# Side-chain replacements in a minibinder against an SRPBCC family protein

The target was an SRPBCC family protein from unclassified Caldilineaceae.

Target sequence: MQASASTFIQASRNRAWSVFTDTSAWPAWYDGIRHAAWVEGKPWADGSMLRLDSRWGVLLACVRLAAEPSMAVIEVRIWSSTAVLVFEVEDSVGGCQAKVRETWHGPAAWLGPITHPARTEKLTRAMAAFRHCAEAL

Starting binder sequence: DLEKLKASIKSVDSVISFAEKKYGIDLSELRDELKNNAKTVDDSFKVLNKVLDKVEPVDPEQAKFAKAFIKDEHKDYKAYAARNQ

This is the structural model for those sequences.
Amino acid sequence: MQASASTFIQASRNRAWSVFTDTSAWPAWYDGIRHAAWVEGKPWADGSMLRLDSRWGVLLACVRLAAEPSMAVIEVRIWSSTAVLVFEVEDSVGGCQAKVRETWHGPAAWLGPITHPARTEKLTRAMAAFRHCAEAL
Amino acid sequence: DLEKLKASIKSVDSVISFAEKKYGIDLSELRDELKNNAKTVDDSFKVLNKVLDKVEPVDPEQAKFAKAFIKDEHKDYKAYAARNQ
């Protein structure tokens, strides 16, 4: 199951990247995340580990790729399932285009026929909030 | 919607099969309840919660997480369905 959302941002690609990679700011725009803390490795290094306090419980995330300032890939363990988060940003006239894509595997992904529309709406709201964070600075 | 109900029954049936295989538990009564008695997507979510109740004795941490996740997904489905009637 895959859900995605994108937004245009009236700010530089480097600015959007800085907002995304500041994990202390994730509660401001990523729905359901209360706190994020690095627990292993250098922040954003390949294989570094992030602990996320979510409304479901504690999540463990692993950085698979951080290609500054364009792309990050994070793997999150959720229940008996895995979600792969891909963040991308590209230059565009007057600013940049940012996109997030979640790809789910395992039991949670099998609920996709029911959950996909609501998941897409939540990502759309998250990207709107991300845009405001990036444009405010 | 009949298509969403059919999809939800198939989705929950797949989770039942996964839980039976992973934990070696008998979920046949819940599978029968799903296939014979579920009339709405909400009914399918109720069966899924009962499946998690059966998992709890053998894997309490996964059952607790999954219950919180499923409760949230069910709430989001109901809100989405209400807006898109």

All structures and effects on binding were computed predictions, plausible but not measured.

## 1. Variant S11G/Y80H

S11G/Y80H ranked level with the starting design, which remained the template, the best design so far. Glycine gave up the serine's hydrogen bond to the target's W110 backbone, and histidine retained target P117 but lost E121. New contacts, including binder A7 with target P113, may have offset these losses.

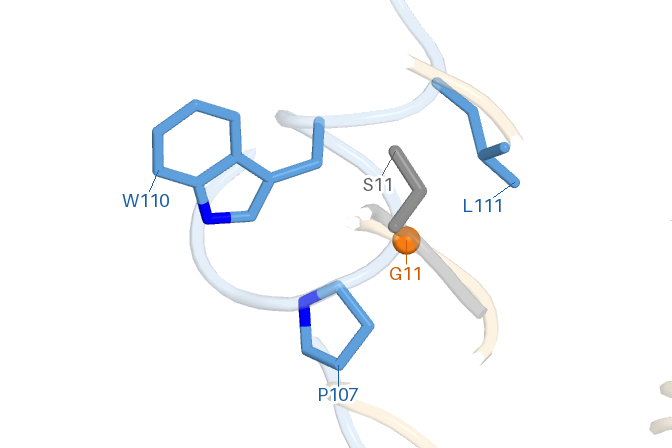
S11G near target P107, W110 and L111, with the old binder overlaid on the new pose (old side chain gray, new orange, target residues blue). These views use one predicted model apiece and draw its polar contacts as dashes; the text follows the consensus of the predictions, so the two can differ.

## 2. Variant A7V/F65H

A7V/F65H was predicted to leave stability essentially unchanged and was not adopted. Valine reached target P113, while histidine surrendered the phenylalanine's packing against target W56, G57, L59, I78 and W79. Either the effects cancelled or that packing mattered less than its extent suggested.

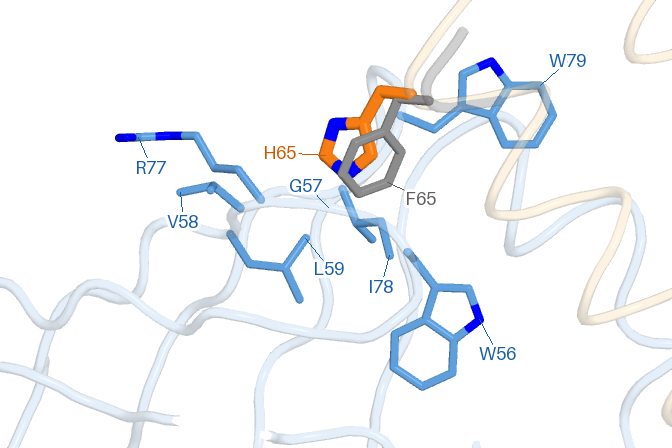
F65H beside target W56, L59, I78 and W79.

## 3. Variant D72I/Y80I

D72I/Y80I ranked far lower than the template and could not be placed reliably on the target. Binder D72 had formed salt bridges with target R55 and K122 and a hydrogen bond with W56, none of which an isoleucine side chain can make. That loss was a plausible cause, although binder Y80, which had rested on target P117 and E121, changed too.

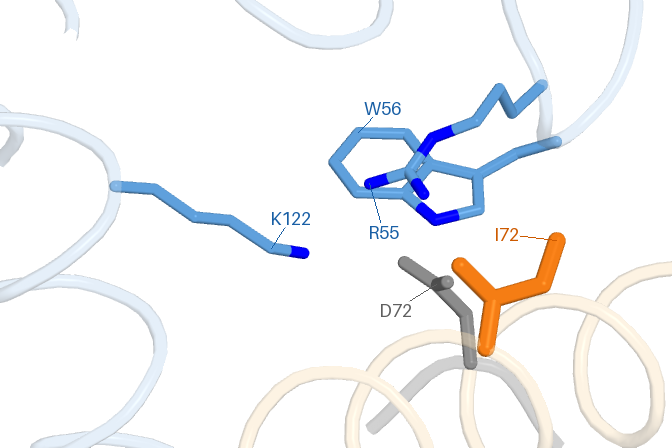
D72I with target R55, W56 and K122.

## 4. Variant F45M/F69V

F45M/F69V was expected to be a much weaker binder, and its binding mode was uncertain. Binder F69 had nestled among target W56, I78, W79, W104 and A108, while binder F45 had met target I114. Valine was probably too small for the aromatic pocket, though the methionine may have contributed.

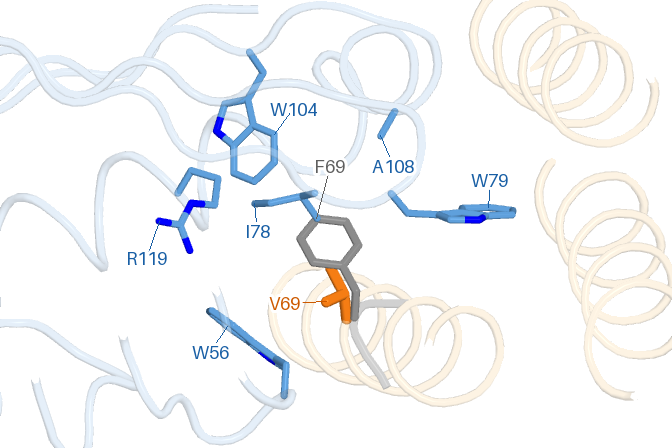
F69V among target W56, I78, W79, W104 and A108.

## 5. Variant V15I/Q62S

V15I/Q62S was predicted to stabilize the complex and became the template. Valine had only grazed the target, whereas isoleucine, one carbon larger, packed against target W110 and L111. This hydrophobic gain may have outweighed the serine's retreat from target W79 and the lost salt bridge between binder D72 and target K122.

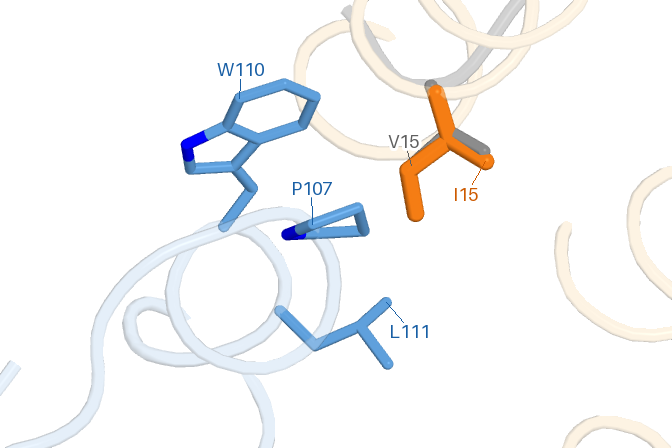
V15I beside target P107, W110 and L111.

## 6. Variant L48M/N84R

L48M/N84R ranked lower than the new template. Methionine exchanged a marginal contact with target L111 for packing against W79. Arginine found no lasting partner, although the asparagine had lain near the target's acidic E121. Binder Y80 also lost target A118, but these small shifts did not clearly explain the decline.

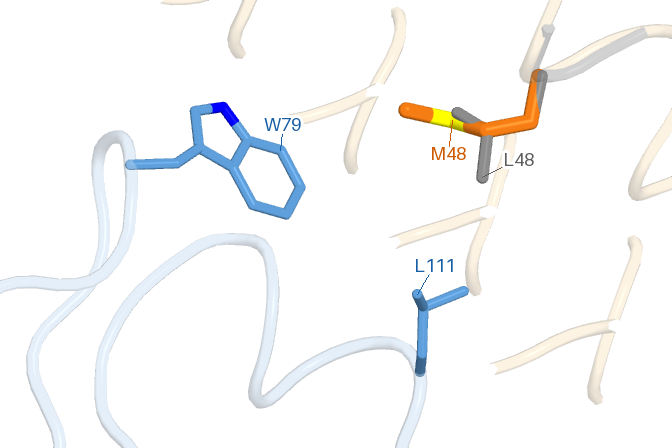
L48M with target W79 and L111.

## 7. Variant Y77N/R83W

Y77N/R83W was predicted to destabilize the complex greatly, leaving no dependable arrangement of the chains. Binder Y77 had covered target I114, and binder R83 had formed a salt bridge with target E121. Asparagine offers little hydrophobic surface and tryptophan no charge, so either replacement could have been responsible.

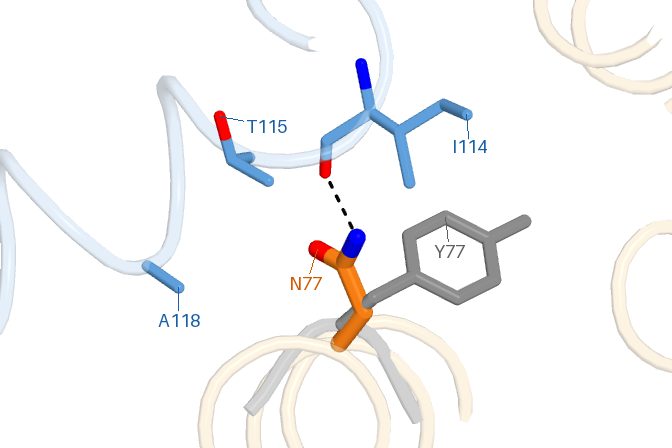
Y77N near target I114, T115 and A118.

## 8. Variant S8T/I70L

S8T/I70L was expected to be a weaker binder than the template. Threonine preserved the serine's contact with target I114, but leucine lost the isoleucine's packing against target W79 and only brushed L111. The different branching of leucine may have fitted less well, despite its similar hydrophobicity.

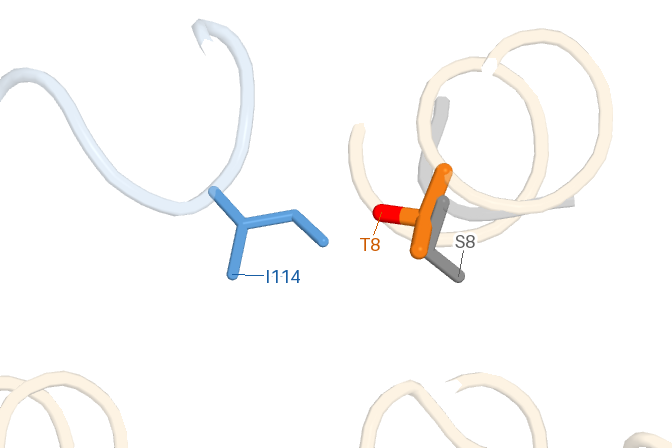
S8T beside target I114.

## 9. Variant I15V/Y80H

I15V/Y80H ranked lower. Restoring valine loosened the packing against target W110 and L111, while histidine lost target A118 but hydrogen-bonded to E121. Because Y80H had been tolerated alongside S11G in variant 1, the smaller side chain at binder position 15 seemed the likelier cause.

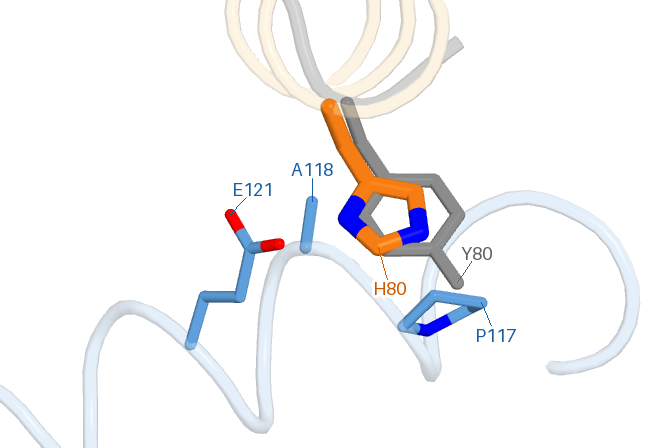
Y80H with target P117, A118 and E121.

## 10. Variant K22E/Y77D

A much weaker binder was expected from K22E/Y77D, for which no trustworthy complex emerged. Binder K22 had hydrogen-bonded to target S80, and binder Y77 had lain against target I114. A carboxylate would probably suit that nonpolar residue poorly, consistent with variant 7, although the charge reversal at position 22 was not tested separately.

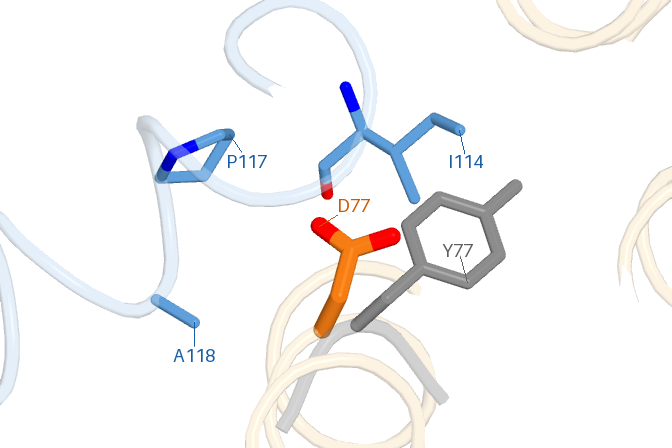
Y77D near target I114, P117 and A118.

## 11. Variant S11G/F65M

S11G/F65M ranked higher and was carried forward as the template. Methionine retained target L59, I78 and W79 but lost W56 and G57. As in variant 1, glycine forfeited the hydrogen bond to target W110, while binder A7 gained target P113. A closer approach of the binder's first helix, or the flexibility of methionine, may have improved the fit, but the contacts alone did not show why.

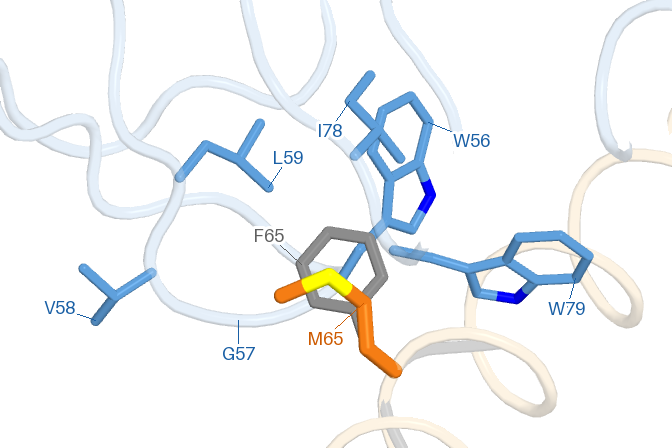
F65M among target W56, G57, L59, I78 and W79.

## 12. Variant I15K/D76W

I15K/D76W was predicted to destabilize the complex severely. Lysine left target L111 for W79 and hydrogen bonds with S80 and S81, while binder K22 lost its own bond to target S80. Tryptophan lay against target E121, K122 and R125 but could not keep the aspartate's salt bridge with K122. The new contacts apparently did not make up for the lost hydrophobic and charge matches.

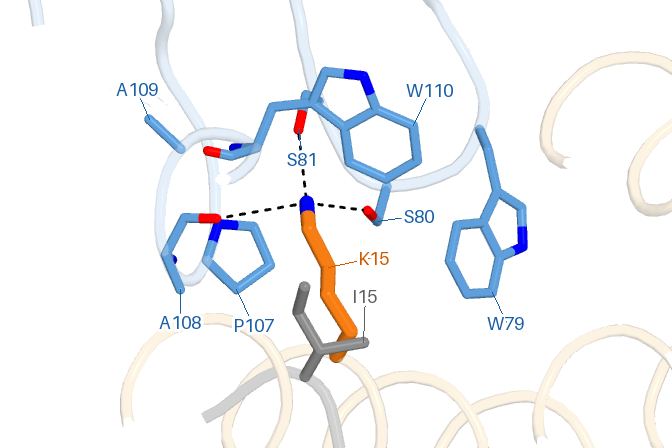
I15K near target W79, S80, S81 and W110.

## 13. Variant Y77F/Y80D

Y77F/Y80D ranked far lower. Phenylalanine maintained the contact with target I114, whereas aspartate kept target P117 but lost A118 and E121. Removing a ring and placing a negative charge near that glutamate seemed the likelier problem, though a role for the binder's Y77 hydroxyl could not be excluded.

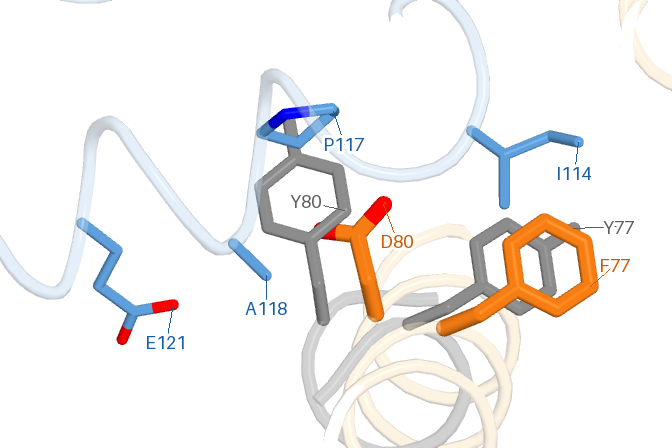
Y77F/Y80D with target I114, P117, A118 and E121.

## 14. Variant F45W/M65R

F45W/M65R was expected to be a far weaker binder. Despite its size, tryptophan scarcely reached target I114, and arginine lost the methionine's packing against target L59, I78 and W79. Binder I15 also shifted from target W110 and L111 to W79. A charge at a hydrophobic patch, excess bulk, or both may have displaced the binder.

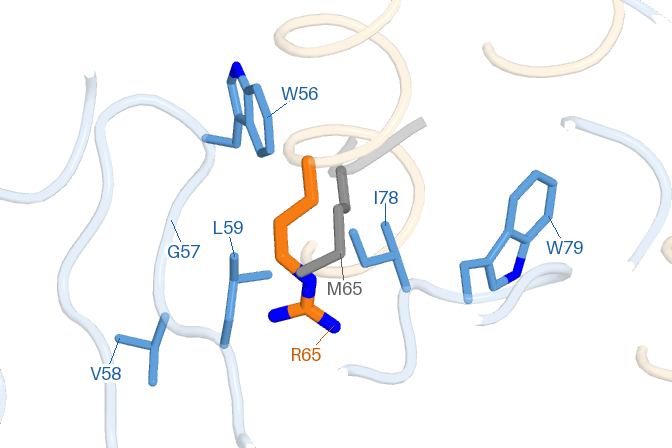
M65R beside target W56, L59, I78 and W79.

## 15. Variant S14R/A63G

S14R/A63G was expected to be a stronger binder and became the template. Arginine, like serine, lay against target W110, and its long, cationic side chain may have suited the indole ring better. Binder position 63 had no persistent target contact before or after, but nearby M65 gained target W56 and G57, so glycine could have helped indirectly.

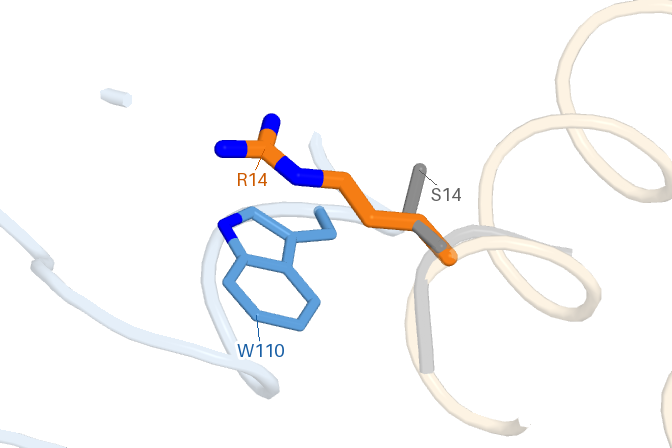
S14R beside target W110.

## 16. Variant S8Y/Y80F

S8Y/Y80F was predicted to destabilize the complex and was not retained. Phenylalanine kept target P117, A118 and E121. The new tyrosine reached target L111 as well as I114, but binder F45 lost its own contact with I114, suggesting that the larger side chain had crowded it out.

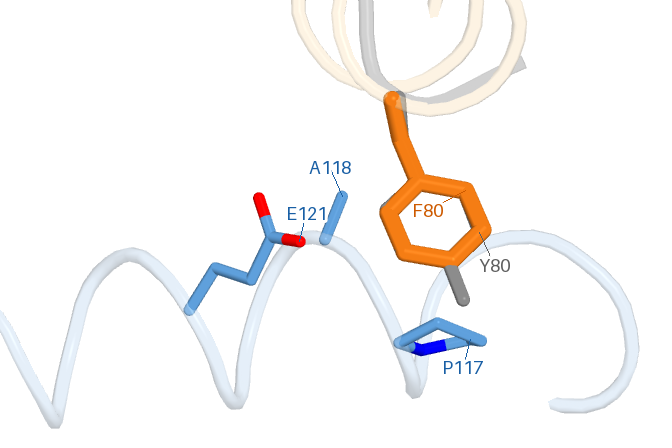
Y80F with target P117, A118 and E121.

## Final design and target preferences

The best design was variant 15, which carried S11G/S14R/V15I/Q62S/A63G/F65M relative to the start. It ranked far higher than the starting design, and its interface was predicted with confidence.

Final binder sequence: DLEKLKASIKGVDRIISFAEKKYGIDLSELRDELKNNAKTVDDSFKVLNKVLDKVEPVDPESGKMAKAFIKDEHKDYKAYAARNQ

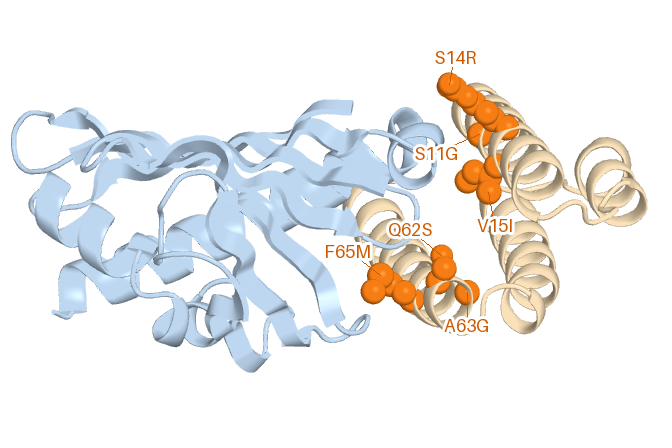
The whole final complex, with the target pale blue, the binder pale orange and side chains differing from the start as orange spheres.

Because replacements came in pairs, preferences at single positions remained inferences. Against the target's hydrophobic surface around W56, I78 and W79, the predictions favored a large aromatic at binder position 69 and methionine at 65, where histidine was also tolerated. Around target W110 and L111, they favored isoleucine at 15 and arginine at 14, with glycine acceptable at 11. Binder F45, Y77 and the small S8 covered target I114, while binder Y80 lay across target P117, A118 and E121.

The favored designs also kept complementary charges, pairing binder D72, E73, D76 and R83 with target R55, R119, K122 and E121, respectively. The predictions argued against trading such salt bridges for hydrophobic bulk, shrinking F69, enlarging binder positions 8 or 45, or introducing charge at binder positions 15, 65, 77 or 80.